The target is an Xcc1710-like domain-containing protein from Zetaproteobacteria.

Target sequence: MKGDISAQLPTGTLLFSAYDDAYLKLNEQIHHSGLIIHANVITAPWSPTCLSDVRLQDLAPIIASPPEVILLGTGRMTAFPNHEILDYMAEHHIGFECMDTRAAARTYNILVGEGRTVSAAMLLPGAKQ

Starting minibinder, the first template: MSFSDFSAEDLKKYLLYFLEDSFFGFFSQNILQYLIDNGEIDKDLAEQILEIFDRKGDPEKYAKYYEILKKYL

All structures and outcomes here are computed predictions, not laboratory measurements.

## Mutant 1

Problem: Binder Y14 hydrogen-bonds to target H83 and D87 and rests against L86, while binder D21 hydrogen-bonds to target H93. Suppose Y14W and D21N are present. Is the predicted result a poorer binder?

Solution: Yes, a poorer one, so the template stays. No reliable bound structure emerges, and the loss cannot be assigned to either mutation.

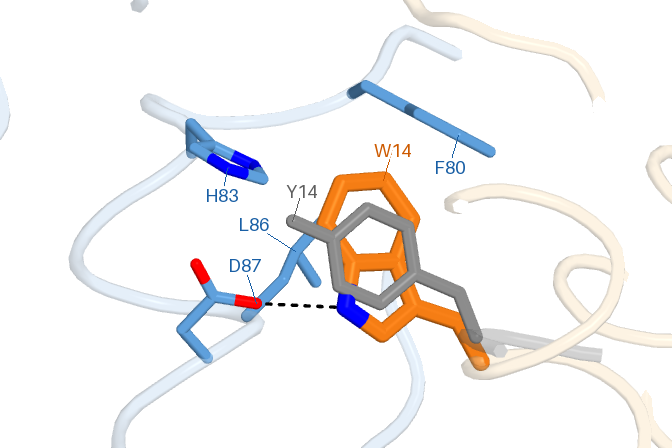
Y14W is shown with the old side chain in gray, the new one in orange, and target F80, H83, L86 and D87 in blue. Dashes in these pictures mark polar contacts in a single prediction; the text goes by what most predictions agree on, which may be fewer bonds.

## Mutant 2

Problem: Y14W alone replaces the tyrosine in the binder's first helix that meets target H83, L86 and D87. Is it likely to hurt the interaction?

Solution: No, predicted binding stays about the same, and the mutation is not kept. Tryptophan lies against target H83 and L86 and still hydrogen-bonds to D87. An aromatic ring with a hydrogen-bond donor apparently covers much of the tyrosine's role.

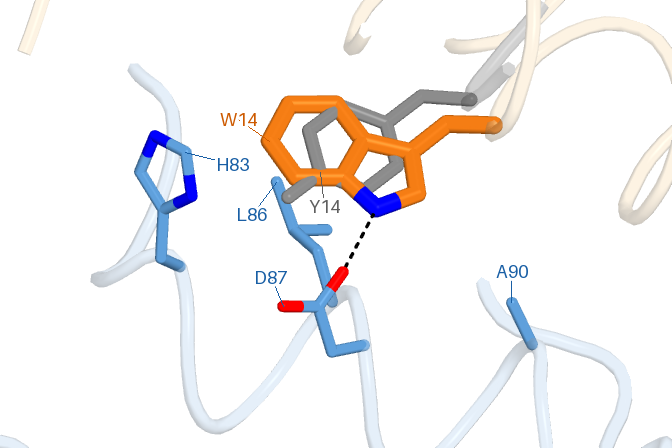
Y14W is shown with target H83, L86, D87 and A90.

## Mutant 3

Problem: F3, in the binder's opening loop, leans on target F80. Is the F3W variant predicted to bind more strongly?

Solution: No, it appears comparable, and the template is unchanged. Tryptophan also meets target F80, so the larger ring seems to add nothing useful.

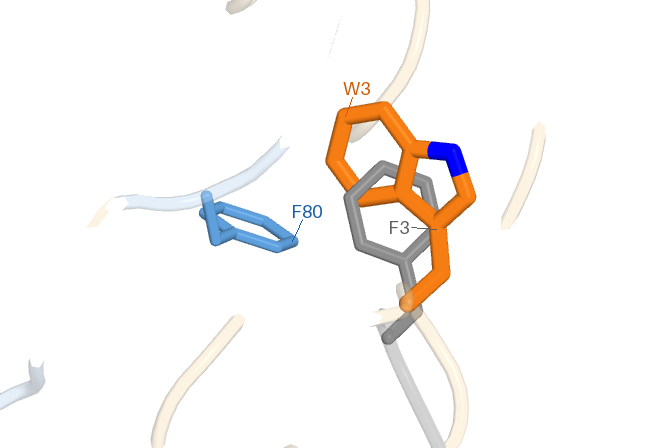
F3W is shown beside target F80.

## Mutant 4

Problem: Binder Y14 contacts target H83, L86 and D87, binder G25 grazes target E97, and binder F27 sits against target F80 and C98. Is tighter or looser binding expected after Y14Q, G25N and F27W?

Solution: Much looser, by prediction, and none is kept. The complex is too uncertain to read. Losing the ring at binder position 14, restricting the loop at 25 or crowding position 27 could each contribute.

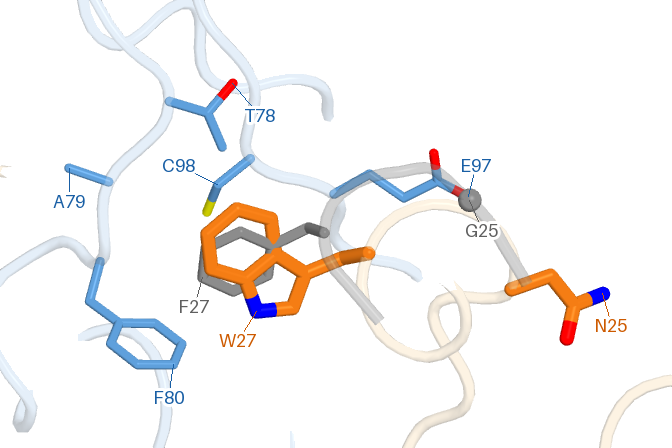
F27W and G25N are shown with target T78, A79, F80, E97 and C98.

## Mutant 5

Problem: Binder F6 nestles among target F80, H83 and L86, and binder S22 hydrogen-bonds to target E97 and the F96 backbone. Are the loop mutations F6Y and S22L together a help, a hindrance, or neither?

Solution: A hindrance to predicted binding, so both are dropped. The binder cannot be placed with confidence. Possible costs include adding a hydroxyl to a largely nonpolar patch and removing the serine's hydrogen-bonding group.

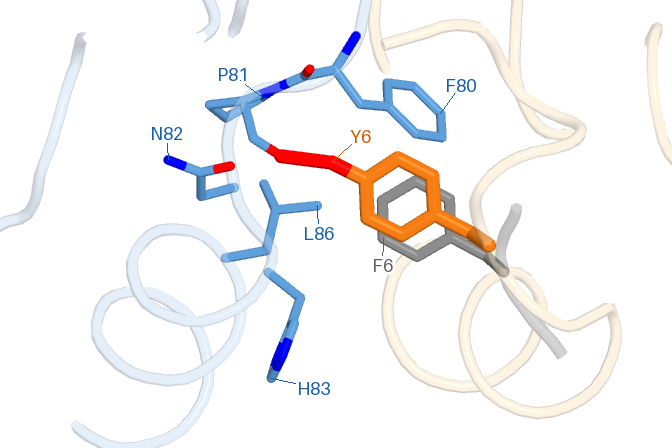
F6Y is shown with target F80, P81, N82, H83 and L86.

## Mutant 6

Problem: I31, in the binder's second helix, touches target F80. Is I31M likely to hurt the interaction?

Solution: No, the modelled interaction is about as strong, and the template keeps I31. Methionine also reaches target F80, suggesting that either nonpolar chain can cover this part of the ring.

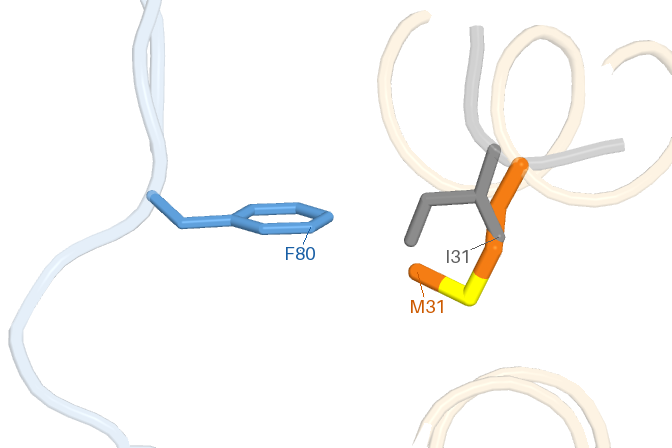
I31M is shown beside target F80.

## Mutant 7

Problem: The ring of binder F6 contacts target F80, H83 and L86. Is the F6M variant predicted to bind more strongly?

Solution: No, it appears comparable and is not adopted. Methionine only brushes target L86. Elsewhere, binder F26 gains contact with target T78, while binder F23 loses target L111. The ring at position 6 may be dispensable, or the new contact may offset its loss.

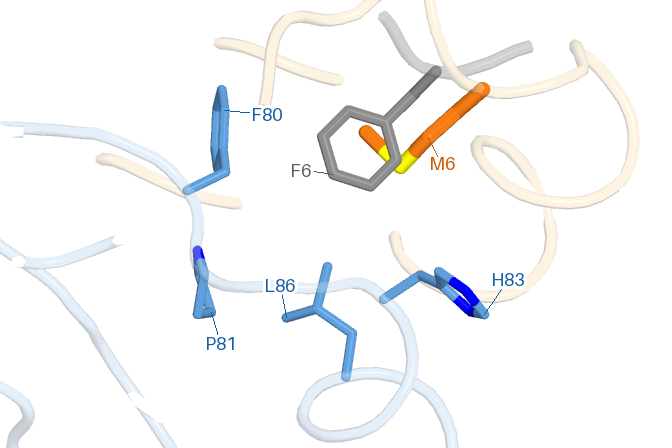
F6M is shown with target F80, P81, H83 and L86.

## Mutant 8

Problem: Binder F27, in the second helix, rests on target F80 and C98, while binder Y65, in the fourth, has no consistent target contact. Tighter or looser predicted binding after F27M and Y65F?

Solution: Neither, really, and the template stands. Methionine keeps both partners, suggesting that position 27 needs no ring. Binder F18 moves from target F96 to F80, binder F24 takes over from F23 at target E97, and binder Y14 loses its hydrogen bond to target H83.

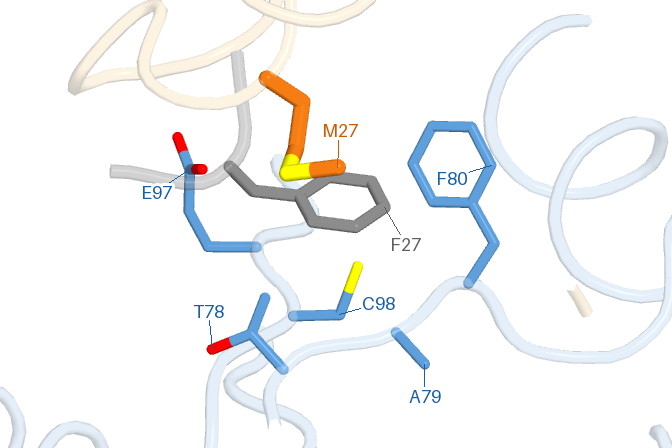
F27M is shown with target T78, A79, F80, E97 and C98.

## Mutant 9

Problem: Binder L11 touches target F80, binder S22 hydrogen-bonds to target F96 and E97, and binder G25 skims E97. Suppose L11V, S22Q and G25Y are present. Is a poorer binder expected?

Solution: No, it is predicted to be about as good as before, and none is kept. The binder shifts, with V11 out of steady contact and M1 losing its backbone bond to target F80. Binder Q22 still bonds to the target F96 backbone, and binder F23 trades target E97 for R116. New hydrogen bonds from the backbones of binder F24 and Y25 to target E97 may balance the losses.

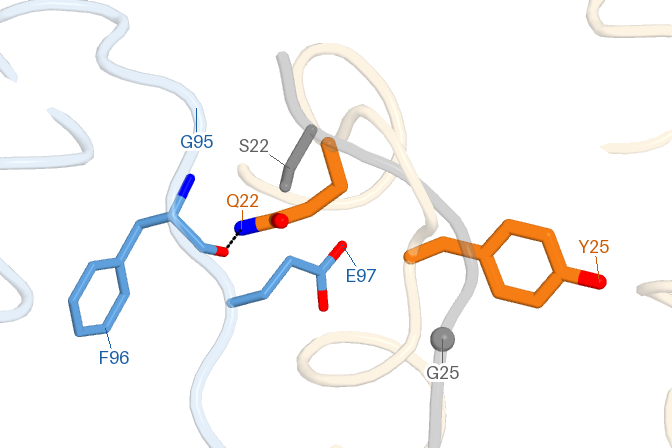
S22Q and G25Y are shown with target G95, F96 and E97.

## Mutant 10

Problem: Binder K13 forms a salt bridge with target D87, and binder Y14 contacts target H83, L86 and D87. What is the verdict on K13R with Y14R: help, hindrance, or neither?

Solution: A large hindrance in the prediction, and both are discarded. No dependable pose is available. Although arginine could pair with target D87, at position 14 it may be a poor substitute for a ring against nonpolar L86. The mutations' separate effects are unknown.

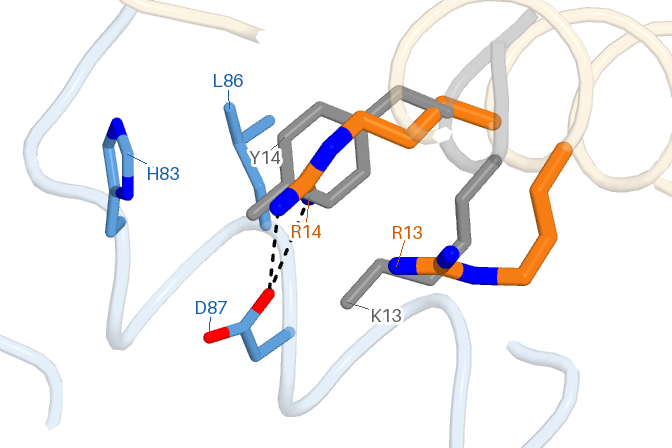
Y14R and K13R are shown with target H83, L86 and D87.

## Mutant 11

Problem: Binder M1 bonds backbone to backbone with target F80 and touches N82 and H83, while binder F18 lies against target L86 and F96. Suppose M1H and F18K are present. Does predicted binding become poorer?

Solution: Yes, poorer, so the template stays. The new contacts are uncertain. Burying a charged lysine against nonpolar target residues is a plausible cause, though M1H may contribute.

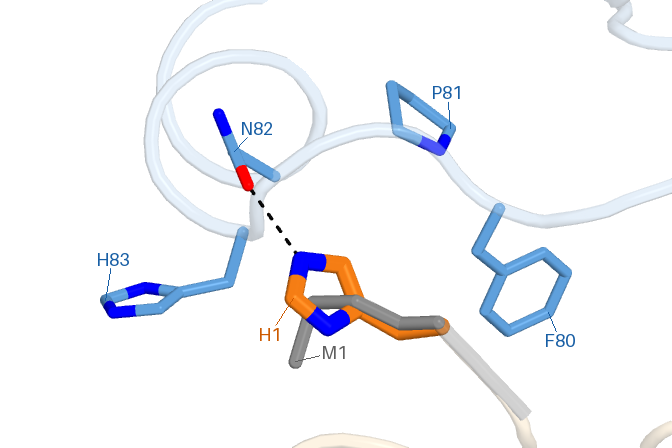
M1H is shown with target F80, P81, N82 and H83.

## Mutant 12

Problem: Binder Y14 engages target H83, L86 and D87, whereas binder S28 hardly reaches target E97. Are Y14G and S28K likely to hurt the interaction?

Solution: Yes, they are predicted to hurt it badly, and neither is kept. No trustworthy arrangement emerges. Glycine removes the tyrosine's side chain and may loosen the first helix, but the long lysine could also interfere.

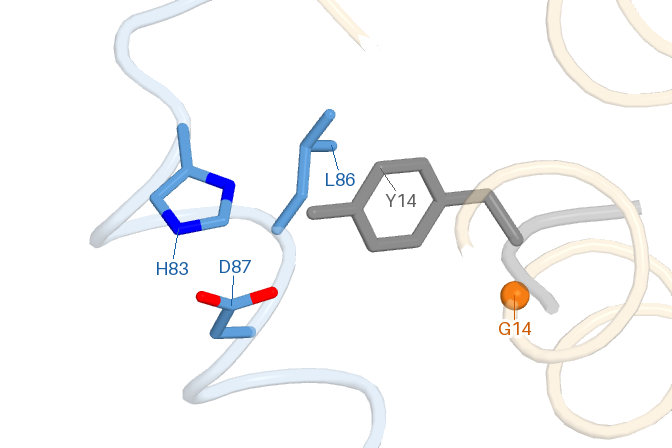
Y14G is shown with target H83, L86 and D87.

## Mutant 13

Problem: Binder D21 hydrogen-bonds to target H93, binder F23 touches target E97 and L111, and binder F27 touches target F80 and C98. Is the variant with D21S, F23M and F27I predicted to bind more strongly?

Solution: No, it appears comparable and is set aside. Binder S21 only grazes the target, and binder Y14 loses its bond to target H83. Binder M23 meets target E97 and T107, while binder I27 meets target L86, F96 and C98. Nonaromatic hydrophobic chains seem able to stand in for both rings.

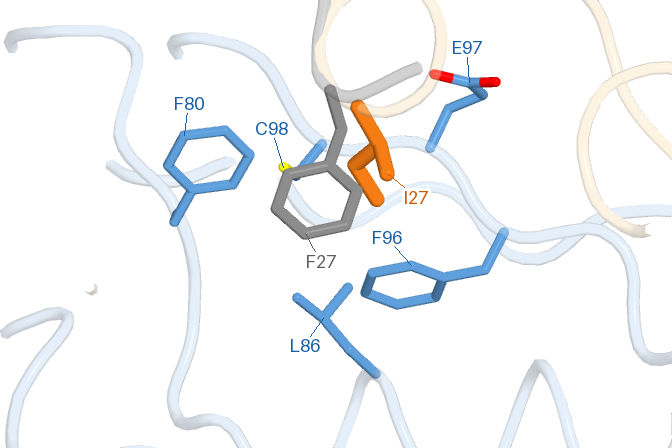
F27I is shown with target F80, L86, F96, E97 and C98, with the old binder laid onto the new pose.

## Mutant 14

Problem: Binder M1 has a backbone hydrogen bond to target F80 and lies along N82 and H83. Tighter or looser predicted binding after M1Q?

Solution: Neither, really, so M1 stays. Glutamine makes only glancing contact with target F80, P81 and N82, while binder F26 picks up target T78. The binder's tip probably contributes little.

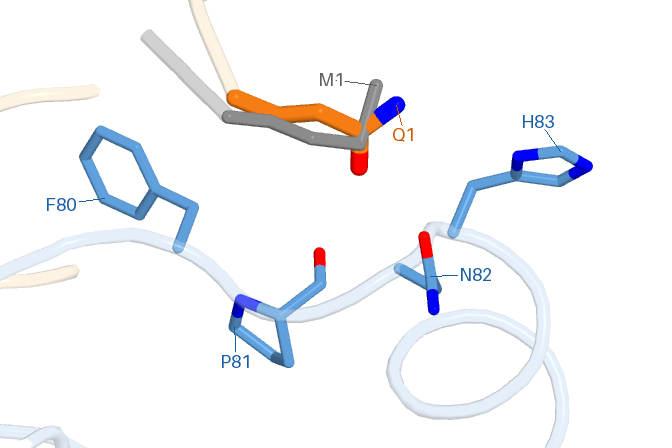
M1Q is shown with target F80, P81, N82 and H83.

## Mutant 15

Problem: Binder M1 contacts target F80, N82 and H83, and binder D21 hydrogen-bonds to target H93. Is M1Q with D21N a help, a hindrance, or neither?

Solution: Neither, by prediction, and the template is unchanged. Binder Q1 keeps the backbone bond to target F80 and hydrogen-bonds to N82, while binder N21 just brushes target H93 and G95. Since D21N is tolerated here and Y14W is tolerated alone, the loss in mutant 1 may arise from their combination.

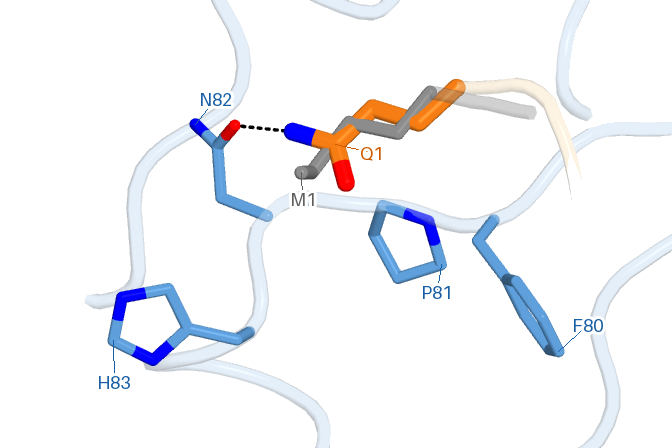
M1Q is shown beside target F80, P81, N82 and H83.

## Mutant 16

Problem: Binder F3 rests its ring on target F80. Suppose F3I is present. Is the predicted result a poorer binder?

Solution: No, a better one, and F3I enters the template. Isoleucine still touches target F80, while target E97 now hydrogen-bonds to the backbone of binder G25 instead of to S22. As tryptophan brings no gain at position 3, a compact branched chain may let the binder settle better, though the local contacts do not explain the improvement.

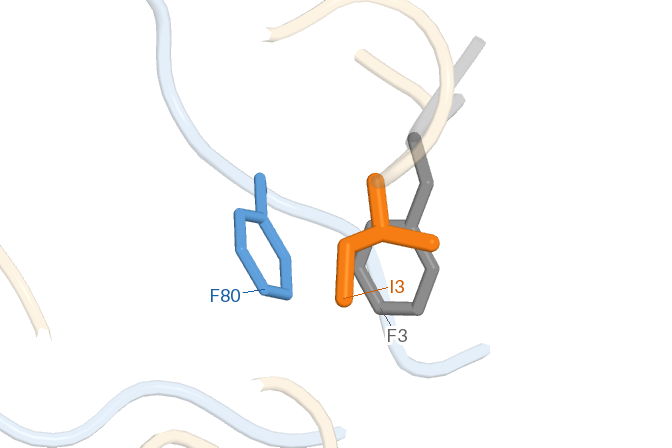
F3I is shown beside target F80.

## Mutant 17

Problem: In the new template, binder Y17 lies against target A90 and H93, and binder F26 against target M99. Are Y17S and F26P likely to hurt the interaction?

Solution: No, they are predicted to help, and both join the template. Binder S17 touches target A90 and hydrogen-bonds to its backbone, while binder P26 keeps the M99 contact. Binder F23 gains target L71, the binder S28 backbone bonds to target E97, and binder D21 loses its bond to target H93. Serine may allow a closer approach, and proline may steady the start of the second helix, but neither is tested alone.

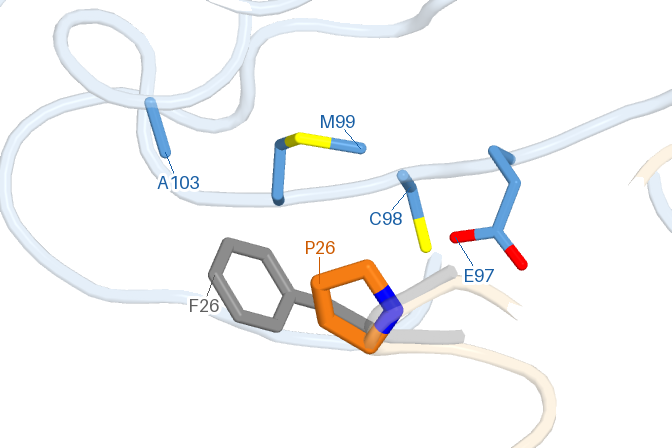
F26P is shown with target E97, C98, M99 and A103.

## Mutant 18

Problem: Binder D10 now sits near the similarly charged target D87. Binder F23 touches target L71, E97, T107 and L111, while binder F27 touches target F80, L86, E97 and C98 and bonds to E97 through its backbone. Is the variant with D10S, F23I and F27M predicted to bind more strongly?

Solution: Yes, it appears to, and all three are kept. Binder S10 has no lasting target contact, and binder I23 retains target E97 and L111. Binder M27 keeps the old contacts and adds target F96, whose backbone gains a hydrogen bond from binder S22. Relief of charge repulsion and a more adaptable nonpolar fit are plausible reasons. No single mutation earns the credit, and F27M brings no gain alongside Y65F in mutant 8.

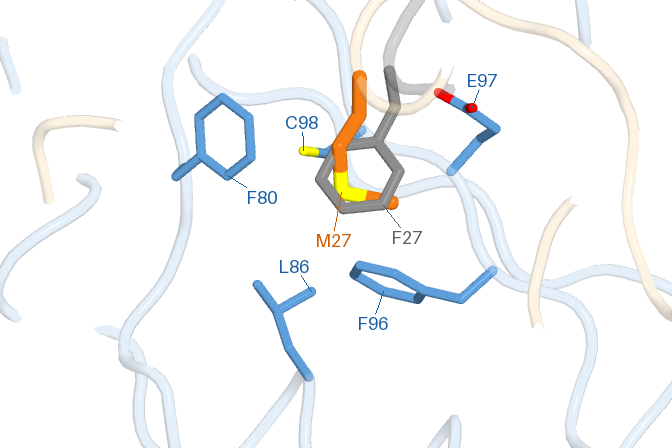
F27M is shown with target F80, L86, F96, E97 and C98.

## What the predictions favor

The best design is mutant 18, which carries F3I, D10S, Y17S, F23I, F26P and F27M. It is predicted to bind far better than the starting design, with a confidently modelled interface.

Final sequence: MSISDFSAESLKKYLLSFLEDSIFGPMSQNILQYLIDNGEIDKDLAEQILEIFDRKGDPEKYAKYYEILKKYL

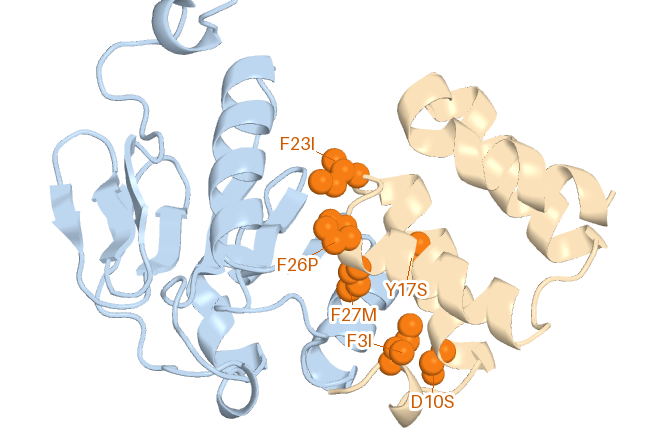
The whole final complex is shown with the target in pale blue, the binder in pale orange and the side chains that differ from the start as orange spheres.

The predictions favor nonpolar cover for target F80, L86 and F96, supplied by binder I3, F6, F18, M27 and I31. Extra bulk is no advantage in itself: isoleucine outperforms both aromatic residues tried at position 3, the only gain traced to a single mutation.

Along the target helix, they favor an aromatic hydrogen-bond donor at binder position 14 and retain the K13 salt bridge, both engaging target D87. Small, neutral serines at binder positions 10 and 17 belong to improved combinations, the first removing a negative charge near target D87 and the second bonding to target A90.

Along the target strand, the favored design hydrogen-bonds to F96 through binder S22, and to E97 through the backbones of binder G25, M27 and S28. Binder I23 and P26 add compact nonpolar contacts with target L111 and M99, respectively.

The predictions argue against glutamine, arginine or glycine at binder position 14, since every large loss includes one of them, although always with other mutations. They also disfavor Y14W with D21N, F6Y with S22L, and M1H with F18K, which suggests preserving the hydrogen bonds around the nonpolar patch and keeping charge out of it.